# Designing a nanobody against a YbjN domain-containing protein

The target is a YbjN domain-containing protein from Robiginitomaculum sp.

Target sequence, possibly a single domain of the protein: MILALFLVTGALPTLAESTAETKLYRGLSMDDLAETLLLEGLRFVQVPIDGKGMVANQRFDVSDGVEWSVLGYDCENKDGCSEVQLRSVFRDAAAQDVVLSKLNDWNAANRFTRAYLGNGNAVILEMDIYLHGGQSLKNIREQITIWRQSVRRFSTSMSSDES

Starting nanobody, numbered sequentially like the target: QVQLVESGGGLVQAGGSLRLSCAASERNLDDYTMGWFRQAPGKEREFVAAIIWIGGYTDYADSVKGRFTISRDNNKNTISLQMNSLKPEDTAVYYCAAGDIALFGTRPSDVDHWGQGTQVTVSS

A model of the two together, with the target as the first chain:
């Protein structure tokens, strides 16, 4: 099915528009990420990080009700960062074994993300997007949608279980 | 647990300078934002400066921009705060802070680990 889309070879309604819909991203530049986030209606602060790429923090727009950031990895290529991690930090002051049990239950019941203990009272939720083989912008946006839904569900799970 | 130890505080006349240092016990700080907060008597702890350890991106409170400089030393796992053109309103206990890279470390709630604090007193 996808190979049929690659046979778009010319005189079709704008080659650039058709190519953009099927373009495969092997990395995300800062500009590509900003465009993607803007299409989702999000604001961010761009922070260049040598050797690790960019960090975007949505501190100024918390429309999801939960803050999260984007970390870029493998960013020495001209196409930008070929590995992208979505990351959110929560707090849980319960005993460590209680928290680990809750996180194990989350990981067992939910795909796509991973949750684990960070430093101090921090609880980390992460999702990685791997671009080396190429992904369409639509597929990248679908993964961001999955992440946003997961973050909201995780936040609710943490609050409900604490009562 | 990460331990943070401040040094370099003291008494200085207005217009003077001080350099604070903070040593971290953790060897790998790549996932940390580190920084400085300060607390004057009777006031809430407020953000001063932050540095994202990997890459060295910095941010400052408006009240200290152009006067204070945060820096890091990878080899010693330390951050420093160079404070120039000090004013009496800079008088406070200064705390070293460390938190997750994703939080930028500009709010007290972002901080996982605090130092013990070091007193800075600026006389008029």
């Amino acid at each position: 099915m996808i190979l049929a889309l690659f046979l778009v070879t010319g005189a079709l309604p704008t080659l650039a528009e058709s190519t953009a819909e099927t373009k495969l991203y092997r990395g995300l530049s800062m500009d590509d990420l900003a465009e993607t986030l803007l299409l989702e209606g999000l604001r961010f602060v761009q922070v260049p990080i040598d050797g690790k790429g960019m960090v975007a923090n949505q501190r100024f727009d918390v429309s999801d009700g939960v803050e999260w950031s984007v970390l870029g990895y493998d960013c020495e290529n001209k196409d930008g960062c070929s590995e992208v991690q979505l990351r959110s930090v929560f707090r849980d002051a319960a005993a460590q074994d209680v928290v680990l049990s809750k996180l194990n239950d989350w990981n067992a019941a939910n795909r796509f993300t991973r949750a684990y203990l960070g430093n101090g009272n921090a609880v980390i939720l992460e999702m990685d997007i791997y671009l080396h083989g190429g992904q369409s912008l639509k597929n990248i946006r679908e993964q961001i949608t999955i992440w946003r839904q997961s973050v909201r569900r995780f936040s609710t799970s943490m609050s409900s279980d604490e009562s | 647990q990460v331990q943070l130890v401040e040094s370099g505080g003291g008494l200085v006349q207005a217009g003077g300078s001080l350099r604070l240092s903070c040593a971290a016990s953790e060897r790998n700080l790549d996932d940390y934002t580190m920084g400085w907060f300060r607390q004057a008597p009777g006031k809430e702890r407020e953000f001063v400066a932050a540095i994202i350890w990997i890459g060295g991106y910095t941010d400052y409170a408006d009240s200290v921009k152009g006067r204070f400089t945060i820096s890091r030393d990878n080899n010693k796992n330390t951050i420093s705060l160079q404070m120039n053109s000090l004013k009496p309103e800079d008088t406070a206990v200064y705390y070293c802070a460390a938190g997750d890279i994703a939080l930028f470390g500009t709010r007290p709630s972002d901080v996982d680990h605090w130092g013990q604090g070091t007193q800075v007193t600026v006389s008029s």

Every structure and binding outcome here comes from computation, and none is measured.

## 1. Candidate D110Y

Does D110Y make the binder–target association less stable?

Prediction: Yes, association becomes much less stable. In the starting binder, D110 of CDR3 forms a salt bridge with target R59 and a backbone hydrogen bond to target R91. With tyrosine there, the nanobody cannot be placed reliably on the target. Replacing a compact acid with a bulky, neutral ring probably leaves R59 without its counter-charge. The starting sequence remains the working design.

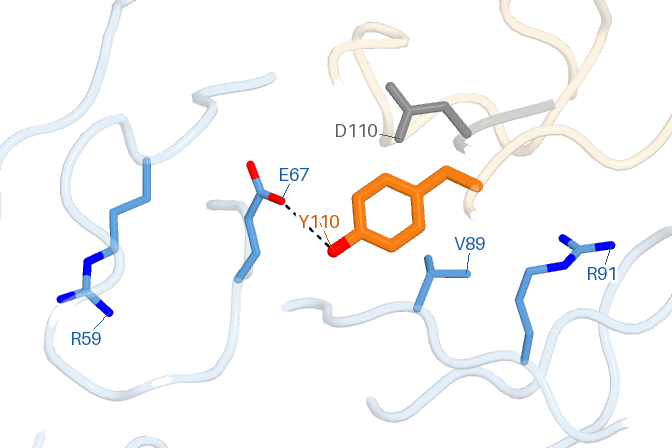
D110Y is shown with the old side chain in gray, the new one in orange, and target R59, E67, V89 and R91 in blue. These views use one predicted model apiece and draw its polar contacts as dashes; the text follows the consensus of the predictions, so the two can differ.

## 2. Candidate I54S

Weaker or stronger: the binder with I54S?

Prediction: Weaker. I54, in CDR2, rests against target I49 and K52, whereas serine only grazes I49. Elsewhere, binder S109 loses its backbone hydrogen bond to target R91. A small polar side chain is probably a poor substitute for isoleucine against the hydrophobic I49 and the carbon stem of a lysine. The working design keeps I54.

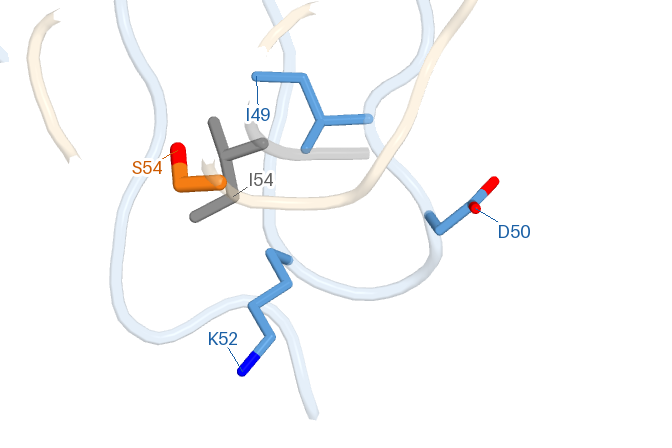
I54S is shown with target I49, D50 and K52.

## 3. Candidate R107Q

Should R107Q go into the affinity-maturation round?

Prediction: No; it seems to undermine binding. R107 in CDR3 has mixed surroundings: it makes a salt bridge with target E67 and lies against target R59, which is also positive. Glutamine would remove both the attraction and the repulsion, and this candidate has no dependable binding geometry. The pairing with E67 and the contact with R59 may be worth more than the repulsion costs. R107 stays.

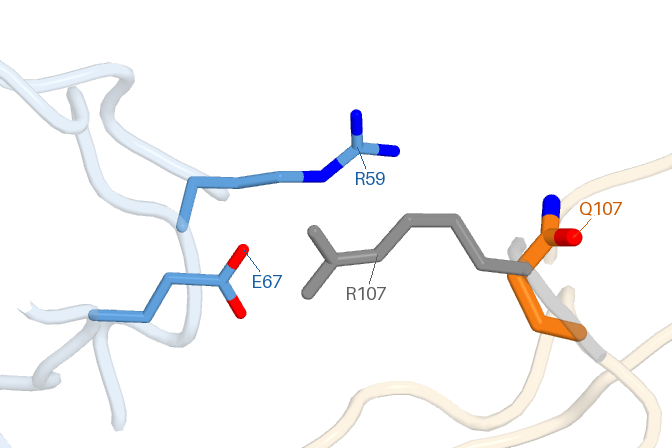
R107Q is shown beside target R59 and E67.

## 4. Candidate D112E

Would D112E be a step backward for this binder?

Prediction: Yes, binding worsens. D112, late in CDR3, forms a salt bridge with target R91 and touches target N119. Glutamate keeps the charge and adds one methylene group, yet the modelled complex becomes too uncertain to show its contacts. This suggests that the acid needs the right reach as well as the right charge. The change is dropped.

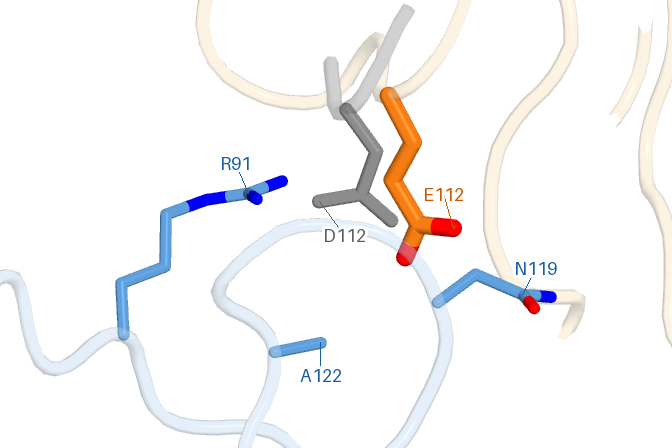
D112E is shown with target R91, N119 and A122.

## 5. Candidate D100S

I'm worried D100S might wreck binding. Should I be?

Prediction: Yes, binding is expected to worsen sharply. D100 in CDR3 makes a salt bridge with target R87 and sits against V89 on the same strand. With serine, no convincing arrangement of the two proteins emerges. A hydroxyl can form hydrogen bonds but cannot balance an arginine's charge, which is probably part of the loss. The working design is unchanged.

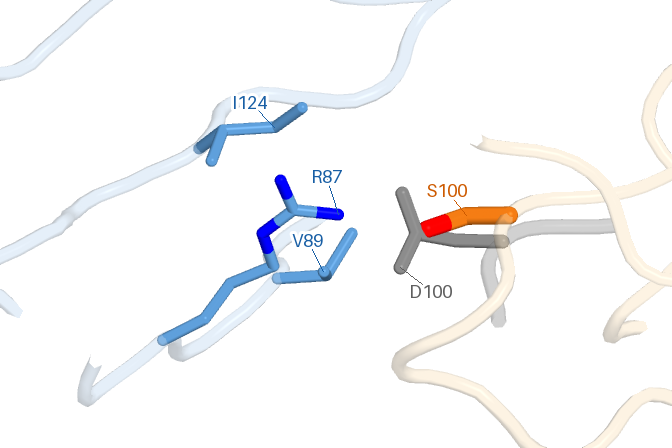
D100S is shown with target R87, V89 and I124.

## 6. Candidate D100T

Does D100T make the complex less stable?

Prediction: Yes, far less stable. Threonine offers a methyl group that could in principle suit target V89, but like serine it cannot reproduce the salt bridge from binder D100 to target R87. Again the binder's position is unresolved. A little extra hydrophobic surface apparently does not make up for the aspartate, so D100 is retained.

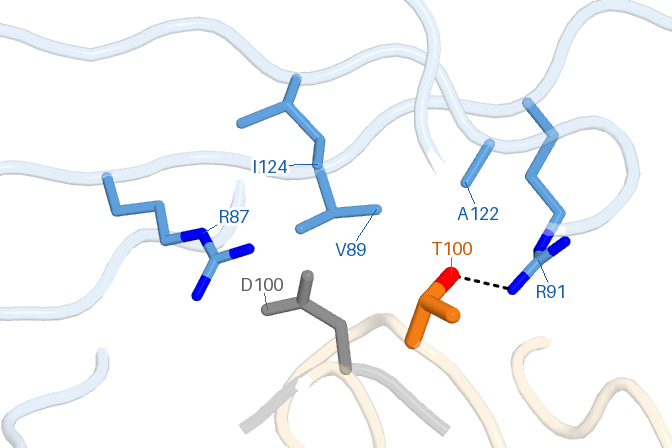
D100T is shown among target R87, V89, R91, A122 and I124.

## 7. Candidate A102T

Is the binder weaker or stronger with A102T?

Prediction: Much weaker. A102 in CDR3 nestles against target R87 and makes a backbone hydrogen bond to target S69. The threonine version yields no trustworthy placement. Threonine has the same backbone groups, so the likelier problem is its branched side chain, which may crowd a spot where the loop runs close to the target's strands. Alanine stays.

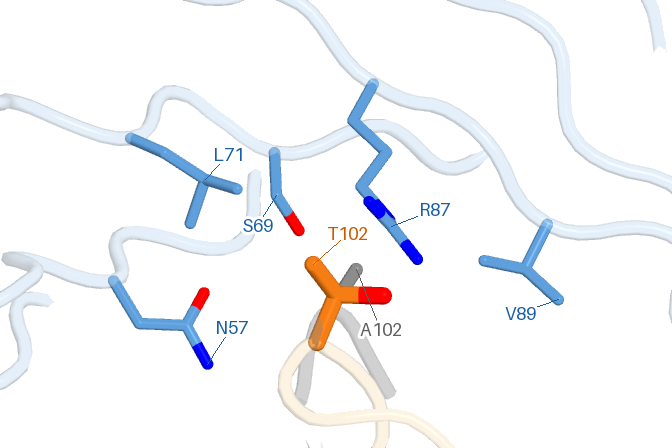
A102T is shown with target N57, S69, L71, R87 and V89.

## 8. Candidate H113T

Should H113T go into the affinity-maturation round?

Prediction: Yes; it seems to boost binding. H113, at the end of CDR3, only brushes target N119 and G120, while threonine forms a hydrogen bond to N119. Binder V2 also gains a backbone hydrogen bond to N119, and binder Y32 loses its hydrogen bond to that residue. The smaller side chain and its hydroxyl plausibly give the asparagine a better set of partners. This candidate becomes the working design.

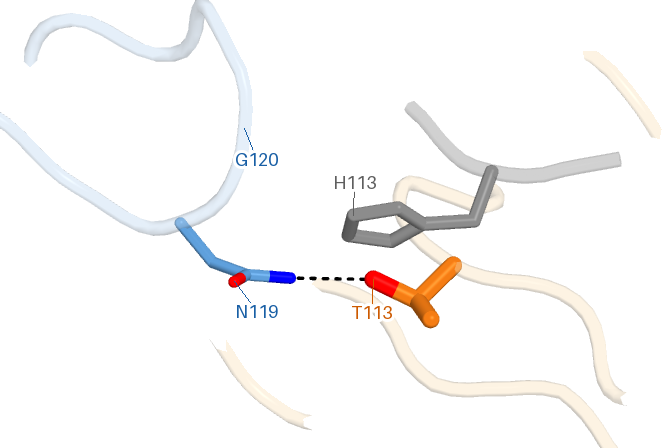
H113T is shown beside target N119 and G120.

## 9. Candidate R107W

Would R107W set this binder back?

Prediction: Yes, binding worsens greatly. In this comparison, the only interaction seen for binder R107 is its closeness to the like-charged target R59. Tryptophan would remove that repulsion and could stack against an arginine, but the candidate finds no clear way to sit on the target. The old contact does not explain the loss. As with glutamine, the arginine's charge or long, flexible shape may be missed. The working design keeps R107 and carries T113 forward.

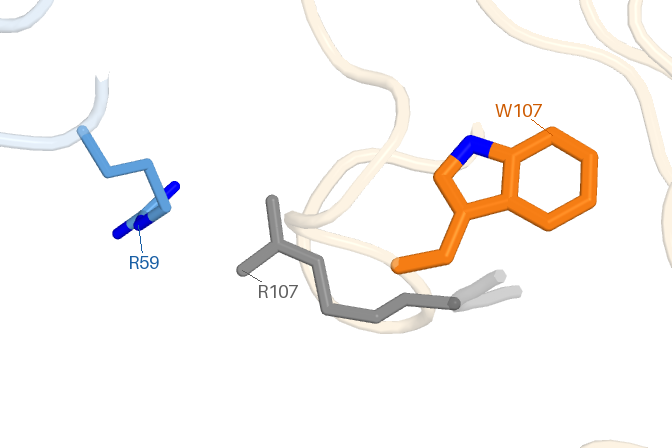
R107W is shown next to target R59.

## 10. Candidate L103V

I'm worried L103V might ruin binding. Should I be?

Prediction: No, it seems to leave binding about the same. L103 in CDR3 leans on target V89, and valine does too. Both are aliphatic, and this hydrophobic contact appears to tolerate the loss of one carbon. With no clear gain, the working design keeps leucine.

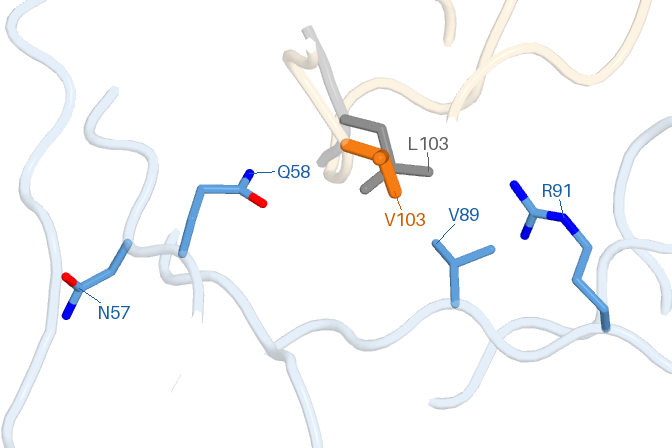
L103V is shown with target N57, Q58, V89 and R91.

## 11. Candidate D100W

Does D100W make the binder–target association less stable?

Prediction: Yes, stability falls steeply. The change removes the aspartate that pairs with target R87 and touches target V89, and the resulting complex is too uncertain to interpret. A large aromatic ring does not rescue a position where small neutral side chains also fare badly. The missing salt bridge is a likely contributor, perhaps with crowding added. D100 remains.

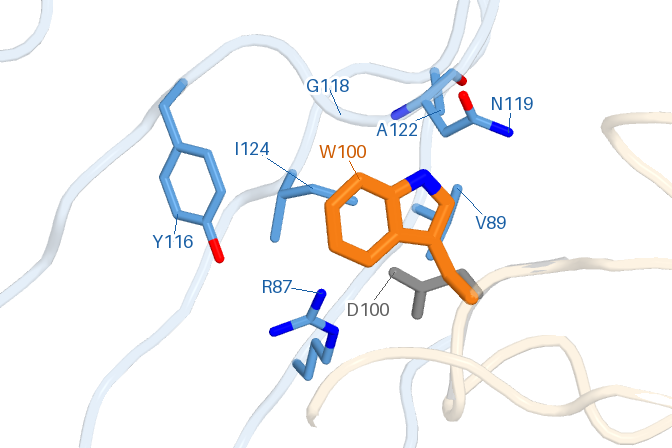
The D100W variant is laid onto the earlier design's pose, with target R87, V89, Y116, G118, N119, A122 and I124 drawn.

## 12. Candidate D59T

Weaker or stronger: the binder with D59T?

Prediction: Neither; binding is about the same. The binder's D59 lies in CDR2 and has no lasting contact with the target, and neither does the threonine that replaces it. Losing a charge outside the contact surface seems to matter little here. The change is not carried forward.

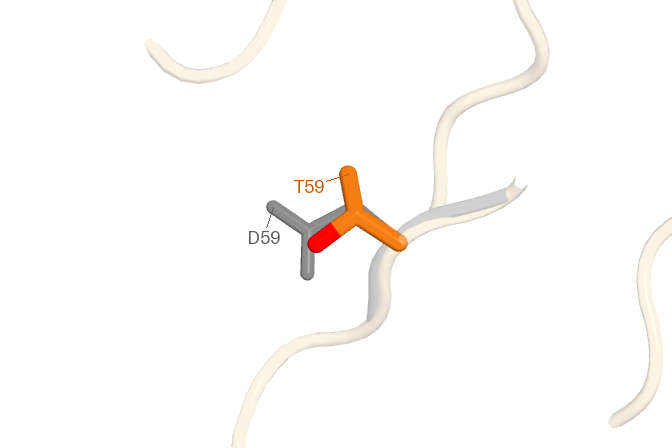
D59T is shown with the old binder laid onto the new pose, and no target residue is near enough to draw.

## 13. Candidate G105L

Does G105L belong in the affinity-maturation round?

Prediction: Yes; it appears to strengthen binding. Position 105 is in CDR3, but neither glycine nor leucine makes a persistent contact with the target, so contacts do not explain the gain. Leucine allows fewer backbone conformations than glycine and might steady the loop between F104 and R107, though that is conjecture. The working design now carries both H113T and G105L.

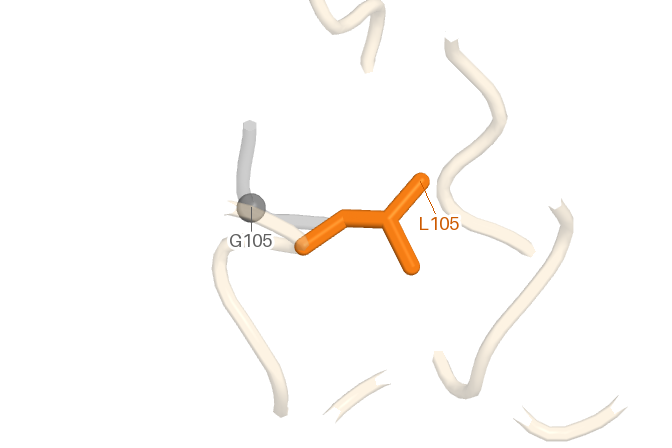
G105L is shown with no target residue close enough to draw.

## 14. Candidate D100E

Would D100E be a step backward for this binder?

Prediction: Yes, a long step backward. Glutamate preserves both the salt bridge to target R87 and the contact with target V89, but the surroundings shift. Binder I101 loses its contact with R87, and binder Y32 loses its contact with target N119. In CDR2, I52 and I54 pick up contacts with target V47 and I49, respectively.

The longer side chain may keep its salt bridge only by displacing the binder. Together with serine, threonine and tryptophan, this suggests that position 100 needs both the charge and the short reach of aspartate. The working design is unchanged.

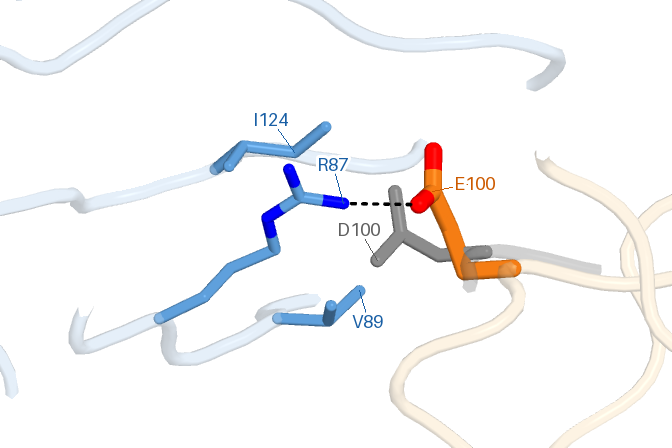
D100E is shown with target R87, V89 and I124.

## 15. Candidate R107Q

I'm worried R107Q might wreck binding now that T113 and L105 are present. Should I be?

Prediction: Yes, binding is expected to become much worse. In the working design, R107 forms a salt bridge with target E67 and lies along target R59 despite their like charges. Glutamine loses the salt bridge and only skims R59, while binder I101 loses its contact with target R87. Relieving the repulsion again seems a poor trade for what arginine provides. The change is left out.

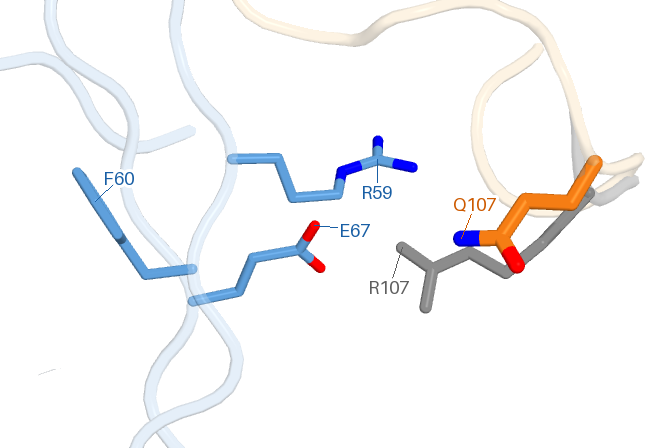
R107Q is shown with target R59, F60 and E67.

## The final design and what the target wants

The best design overall combines G105L and H113T. It is predicted to bind far better than the starting nanobody, although its modelled interface is only moderately certain.

Final sequence: QVQLVESGGGLVQAGGSLRLSCAASERNLDDYTMGWFRQAPGKEREFVAAIIWIGGYTDYADSVKGRFTISRDNNKNTISLQMNSLKPEDTAVYYCAAGDIALFLTRPSDVDTWGQGTQVTVSS

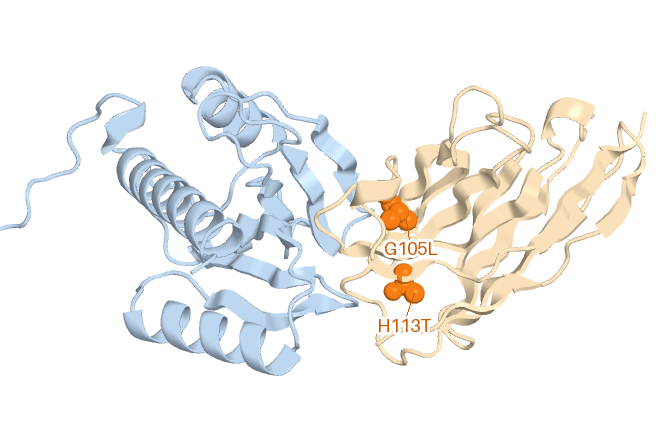
The whole final complex is shown with the target in pale blue, the binder in pale orange, and the side chains that differ from the start as orange spheres.

The predictions favor a CDR3 that meets the target's arginines with short acids: binder D100 with target R87, D110 with R59, and D112 with R91. They also favor arginine at binder position 107, opposite target E67, and the small A102, whose backbone bonds to target S69. Target N119 appears well served by the hydroxyl of binder T113, with binder Q1, V2, Y32 and D112 around it.

Hydrophobic contacts complete the modelled interface. Binder position 103 accepts leucine or valine against target V89, while binder F104 and Y57 lie against target V47. Isoleucine is preferred to serine at binder position 54, although it has no steady contact in the final complex. Leucine is preferred to glycine at 105 without any lasting target contact.

The predictions argue against removing the acids at binder positions 100 and 110, lengthening those at 100 and 112, adding bulk at 102, or replacing R107 merely because it sits near another positive charge.